# Minibinder substitutions against a Burkholderiales XRE family regulator

The target was an XRE family transcriptional regulator from Burkholderiales. Its binding site was mostly helical, mixing hydrophobic side chains with amides and arginines near the C-terminus, and included a small patch from near the N-terminus.

Target sequence: MNNLPLLGGAVNGPSFLPVDEVAKCLTYREIVRLSWAHRRVKGMTQRTLAELIGCYPSHVSDYLQSDDKPARRDLPAQRLGEWASAVGNWGVQQWLNRQANLTIMEEVIAQRAA

Starting minibinder, 91 residues: SESLLIKYKKLSKKNIKKSKEKGGPGMAFINIMVVLAFFISGEIDELIKEASKEDKKEFLKFLKDLYKNEYVPIGEKYGLKQSEDIKEYFN

Predicted complex (target, then binder):
Amino acid sequence: MNNLPLLGGAVNGPSFLPVDEVAKCLTYREIVRLSWAHRRVKGMTQRTLAELIGCYPSHVSDYLQSDDKPARRDLPAQRLGEWASAVGNWGVQQWLNRQANLTIMEEVIAQRAA
Amino acid sequence: SESLLIKYKKLSKKNIKKSKEKGGPGMAFINIMVVLAFFISGEIDELIKEASKEDKKEFLKFLKDLYKNEYVPIGEKYGLKQSEDIKEYFN
């Protein structure tokens, strides 16, 4: 249908991806692709996304390539906020916080072995 | 000596505090969600099984307080929707 005006402070911020789907991503590139796949606006083009996050469309194309070639550019950390707003989900941030939590666990377990 | 579970609790709590200070309520919300999810998924079970009954109770109280006193209120205040898995588990 059409867009209704928002009243008061109600804002449709980015959503969270299912925890189990995030957990299945083994690499940064996998979560970036999953985040794109879950974009709120399905008609959004890679060109529009590039405009929203402040980069060239060829950079977005690189971020999304499934061939995982080492020469492909990766979504840089400084653009993660704009990425989440543009695609409408926190998937990349969820994955990064998951990795940090895994590191904390490994550090704790390593203290046992030391 | 302090159990690994309590060490993990303390480090997680410190990390959540740092997230609030540096990344604001949105990043704190995400960090809390990850900690709660690790418990639900069983990913911290190795730490739990080694802990005393008293330490397990302390950790569970920490998670329940984290959910009730931070996760839910931050989500409501800033319009951040809960993960359905976490909502179902803690309610």

All structures and binding effects described here were computed, and none was tested by experiment. Each variant was made from the incumbent, the best design up to that point, and compared with it.

## The central helix and its polar flanks

The first substitution was Ile30 to Val, in binder helix 2, where isoleucine lay against target Phe16, Trp90, Gln93, Gln94 and Asn97. For predicted binding, the change was harmful, and the starting design remained the incumbent. Valine reached the same residues, so the missing methyl group probably just loosened the fit.

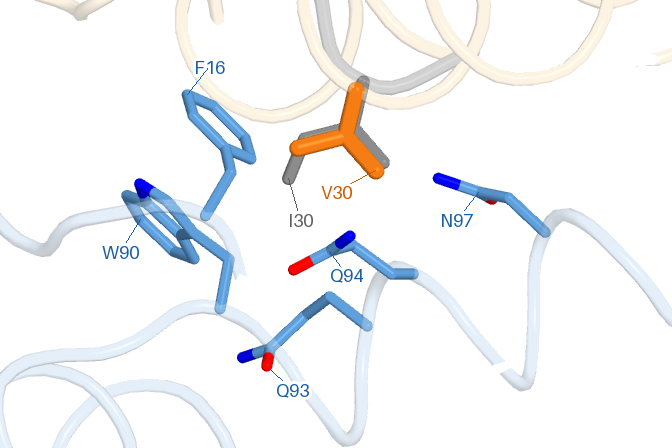
Ile30 to Val, with the old side chain in gray, the new one in orange, and target Phe16, Trp90, Gln93, Gln94 and Asn97 in blue. These views use one predicted model apiece and draw its polar contacts as dashes; the discussion ignores those that don't recur across predictions.

Phe38 to Val replaced a helix 2 ring that rested on target Arg98, Asn101, Leu102 and Met105. With this substitution, the binder was expected to bind less avidly. Valine only grazed the first three and missed Met105, apparently too short to cover the patch.

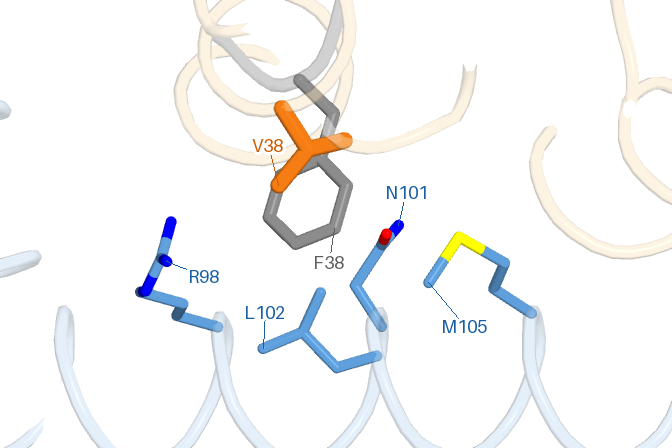
Phe38 to Val beside target Arg98, Asn101, Leu102 and Met105.

In helix 1, Lys7 to Leu changed a residue that touched target Val108 and hydrogen-bonded to Gln111. According to the structural model, this decreased binding. Leucine touched both but could not form the hydrogen bond. Binder Leu47 gained contact with target Val108, while binder Glu46 lost its salt bridge to target Arg112. The polar losses may have outweighed the added packing.

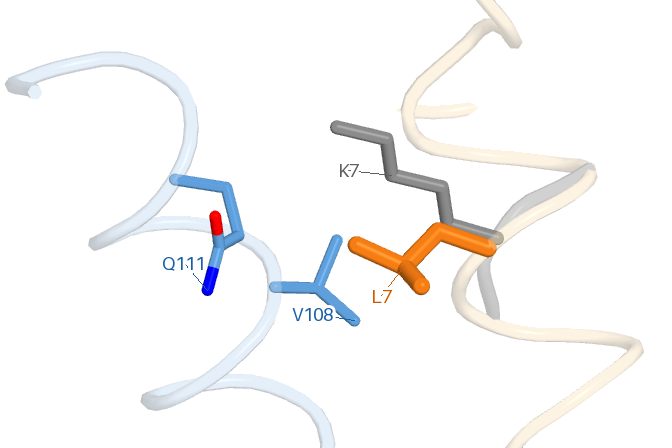
Lys7 to Leu beside target Val108 and Gln111.

Glu43 to Tyr altered the helix 3 residue that formed a salt bridge with target Arg98. The variant's predicted affinity decreased sharply. No reliable bound arrangement emerged, but a neutral ring would presumably have left the arginine without its countercharge.

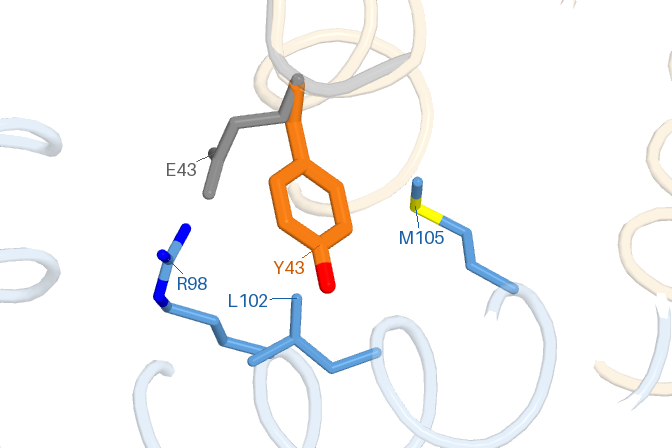
Glu43 to Tyr, laid onto the earlier design's pose, with target Arg98, Leu102 and Met105.

Ile30 to Asn put an amide where the binder's isoleucine met target Phe16, Trp90, Gln93, Gln94 and Asn97. The binder ended up binding far worse in the model. Its placement was too uncertain to read contacts from. Taken with the valine result, this suggested a need for both bulk and hydrophobicity.

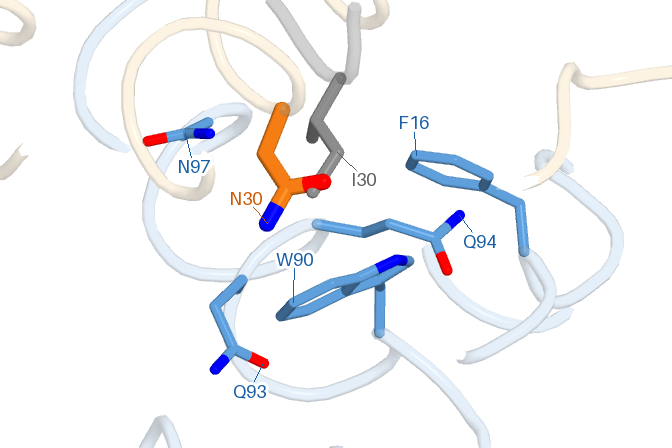
Ile30 to Asn among target Phe16, Trp90, Gln93, Gln94 and Asn97.

## Around target Asn101 and Arg98

Tyr8 to Phe removed the hydroxyl from a helix 1 residue that hydrogen-bonded to target Asn101 and lay against it, Ile104 and Met105. For computed binding, the substitution was detrimental. Phenylalanine kept Ile104 and Met105 but lost Asn101, which bonded to binder Asn31 instead. That replacement apparently did not make up for the hydroxyl.

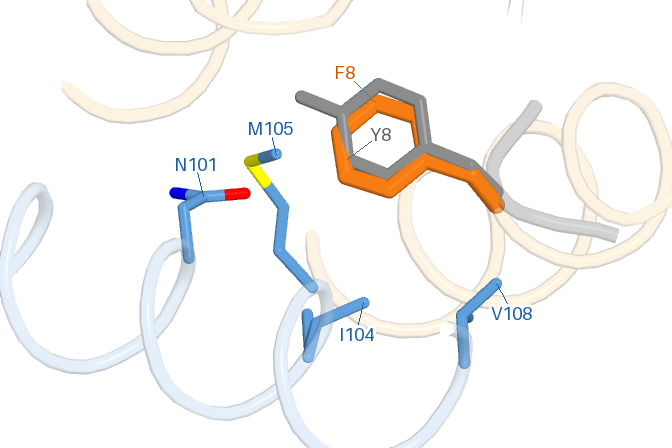
Tyr8 to Phe beside target Asn101, Ile104, Met105 and Val108.

Phe38 to Leu exchanged the binder's ring over target Arg98, Asn101, Leu102 and Met105 for a branched aliphatic group. With leucine there, the binder was predicted to hold the target less tightly. The new side chain reached only Asn101 and Leu102, and binder Tyr8 lost its hydrogen bond and packing with target Asn101. As with valine, incomplete coverage was a likely cause.

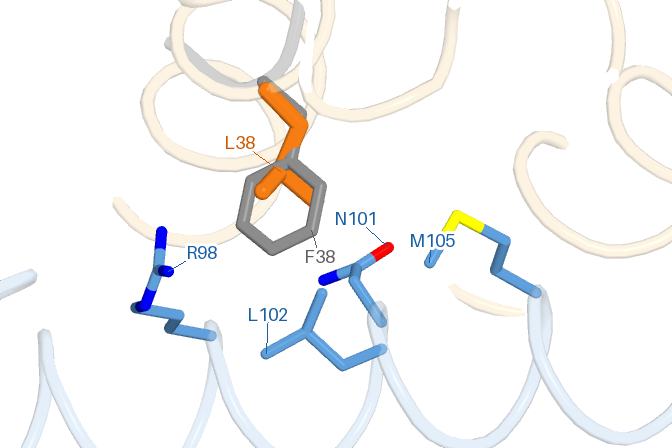
Phe38 to Leu facing target Arg98, Asn101, Leu102 and Met105.

Val34 to Ser changed a helix 2 residue nestled against target Asn97, Arg98 and Asn101. The model indicated decreased binding. Serine touched Asn97, hydrogen-bonded to its backbone, and made a backbone hydrogen bond to Asn101. However, the Arg98 contact disappeared, as did the packing of binder Tyr8 against target Asn101 and Met105 and of binder Ile30 against target Gln94. New hydrogen bonds must repay the cost of shedding water, and these probably could not also offset the lost packing.

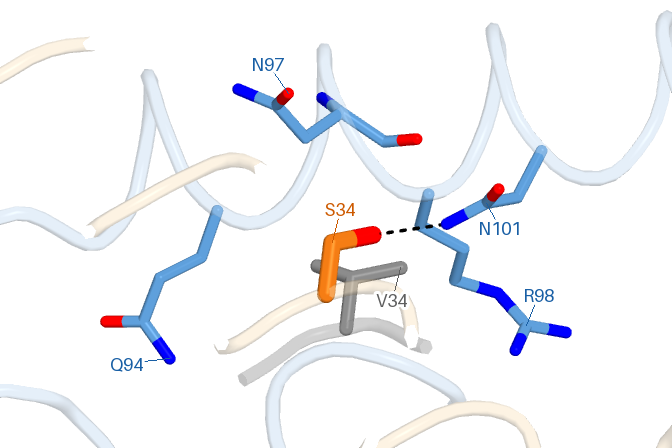
Val34 to Ser among target Gln94, Asn97, Arg98 and Asn101.

Tyr8 to Met swapped the binder's phenol, which engaged target Asn101, Ile104 and Met105, for a flexible thioether. The variant's modelled affinity fell steeply. The complex was too uncertain to interpret, but a larger drop than with phenylalanine suggested that the ring mattered as well as the hydroxyl.

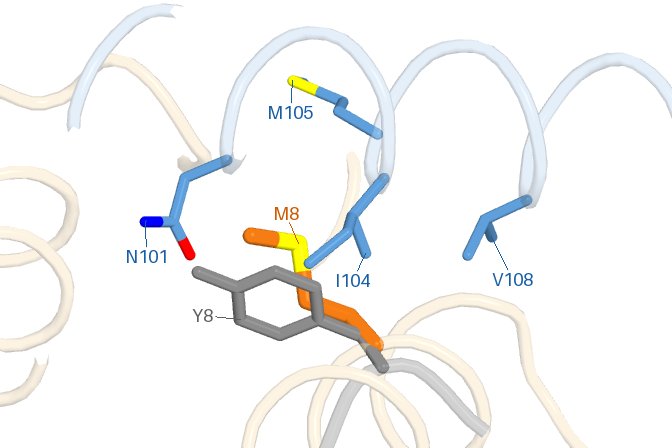
Tyr8 to Met near target Asn101, Ile104, Met105 and Val108.

Glu43 to Arg reversed the charge of the binder residue paired with target Arg98. The binder ended up with much weaker predicted binding and could not be placed reliably. Repulsion between the arginines was plausible, although neutral tyrosine had also fared badly, pointing to the lost carboxylate as the shared cause.

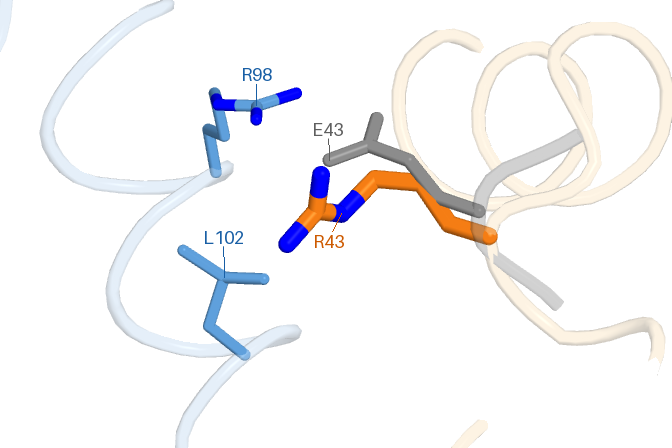
Glu43 to Arg beside target Arg98 and Leu102.

Phe38 to Trp enlarged the binder's ring that covered target Arg98, Asn101, Leu102 and Met105. For predicted binding, this was very harmful. No trustworthy contacts were available, but the indole may have been too large for a space that valine and leucine underfilled.

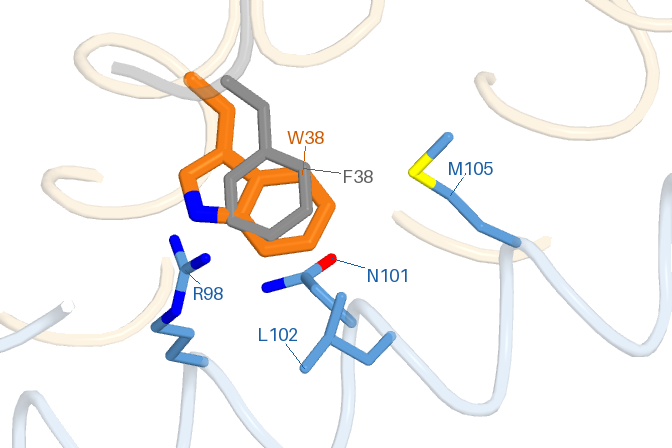
Phe38 to Trp with target Arg98, Asn101, Leu102 and Met105.

## The outer hydrophobic contacts

Phe29 to Trp altered a helix 2 residue whose target partner was Phe16. With tryptophan, the binder was expected to bind far less avidly. The model offered no dependable geometry to explain this, though the larger ring might have crowded Phe16 or the binder's own fold.

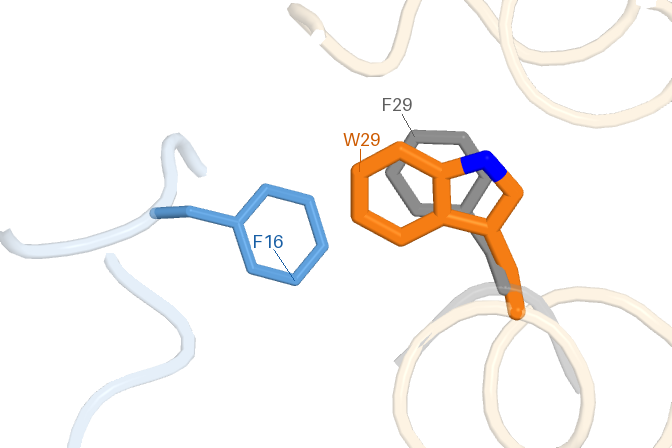
Phe29 to Trp beside target Phe16.

Leu4 to Gly removed a helix 1 side chain that leaned on target Val108 and Arg112. According to the model, binding decreased greatly. The bound position was unresolved. Glycine offers no side chain for packing and tends to destabilize helices, and either effect could have contributed.

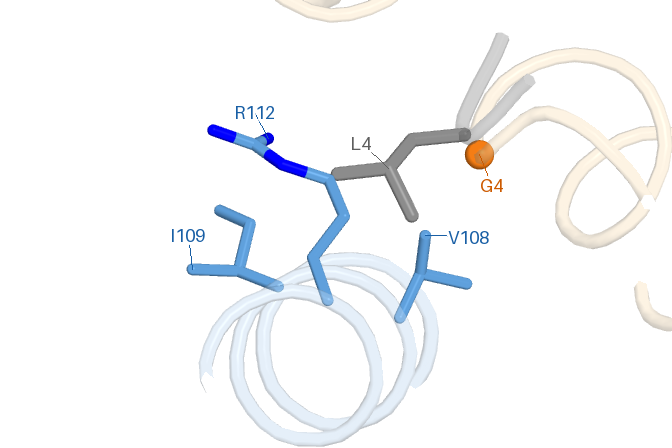
Leu4 to Gly near target Val108, Ile109 and Arg112.

Leu11 to Val, two turns along the same helix, shortened a residue in contact with target Ile104. This variant's computed affinity dropped substantially, and its docking was uncertain. Valine may have fallen short of Ile104, and its beta-branching suits a helix less well.

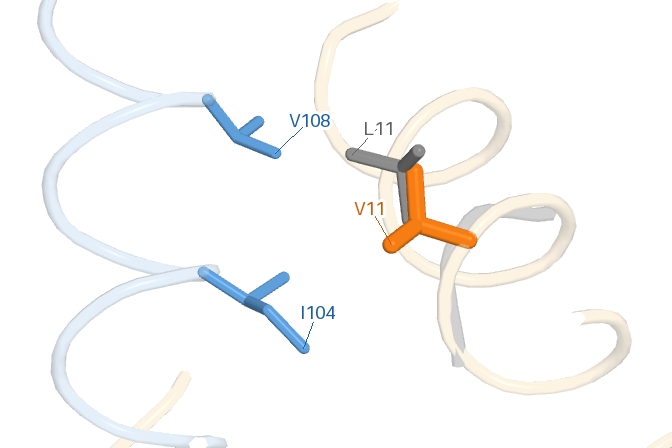
Leu11 to Val beside target Ile104 and Val108.

## From target Trp90 to Asn97

Gly26 to Val, still on the starting design, added a side chain to a helix 2 position that had no consistent target contact. The binder ended up binding far better in the model, and this variant became the incumbent. Valine sat against target Trp90. Covering the indole with a compact hydrophobic group probably extended the patch already engaged by binder Ile30.

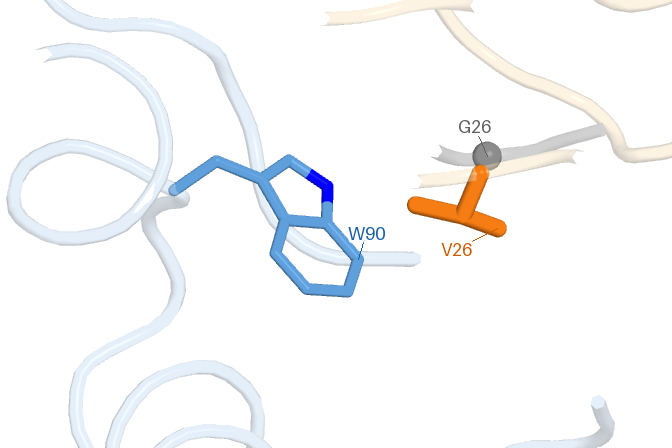
Gly26 to Val beside target Trp90.

Asn31 to Ser, made with Val26 in place, shortened a helix 2 residue that hydrogen-bonded to target Asn97. For predicted binding, the substitution was beneficial, and it was carried forward. Serine only brushed Asn97, which now hydrogen-bonded to binder Ser19. Binder Met33 and Leu47 gained contacts with target Val19 and Met105, respectively, while binder Lys7 left target Val108. The smaller residue may have let the surrounding helices settle more favorably.

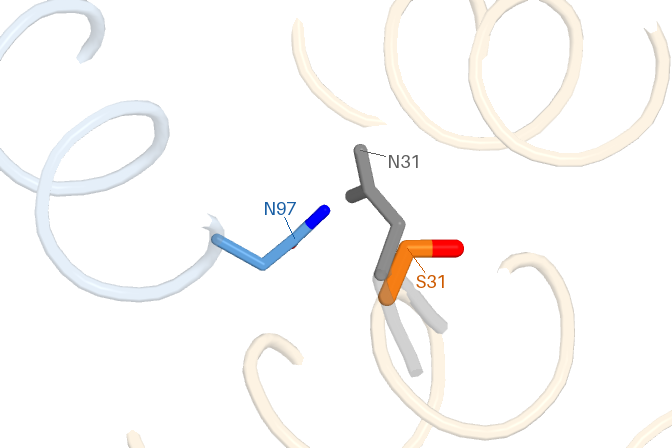
Asn31 to Ser beside target Asn97.

Met27 to Leu, made on the incumbent carrying Val26 and Ser31, changed a helix 2 residue lying against target Gln93. With this change, the binder was predicted to bind less avidly, and the incumbent stood. Leucine still touched Gln93, but the hydrogen bond from binder Ser19 to target Asn97 was lost, perhaps because a branched side chain adapted less readily than methionine.

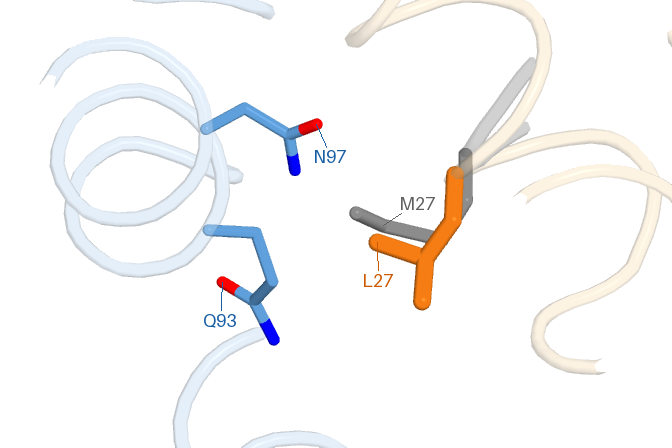
Met27 to Leu beside target Gln93 and Asn97.

## The whole interface

The best design combined Gly26 to Val with Asn31 to Ser. It was predicted to bind far better than the starting design, and its interface was modelled with confidence.

Final sequence: SESLLIKYKKLSKKNIKKSKEKGGPVMAFISIMVVLAFFISGEIDELIKEASKEDKKEFLKFLKDLYKNEYVPIGEKYGLKQSEDIKEYFN

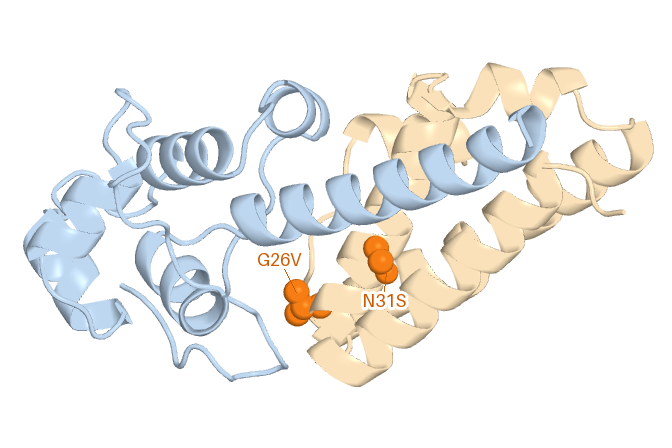
The final complex, with the target in pale blue, the binder in pale orange, and the substituted side chains Val26 and Ser31 as orange spheres.

The predictions favored a closely fitted hydrophobic face on binder helix 2: Val26 on target Trp90, Phe29 on target Phe16, Ile30 touching both, Val34 against target Asn97, Arg98 and Asn101, and Phe38 reaching from target Arg98 to Met105. Alongside that face, they preferred flexible Met27 and small Ser31, a combination in which binder Ser19 bonded to target Asn97.

On helix 1, they favored leucines at positions 4 and 11, both ring and hydroxyl at Tyr8 for the surface around target Asn101, and Lys7 as a hydrogen-bond donor to target Gln111. On helix 3, they favored acidic Glu43 opposite target Arg98. The changes to avoid in the binder were shrinking the hydrophobic contacts or making them polar, enlarging Phe29 or Phe38 to tryptophan, and giving up the polar pairings at positions 7, 8 and 43.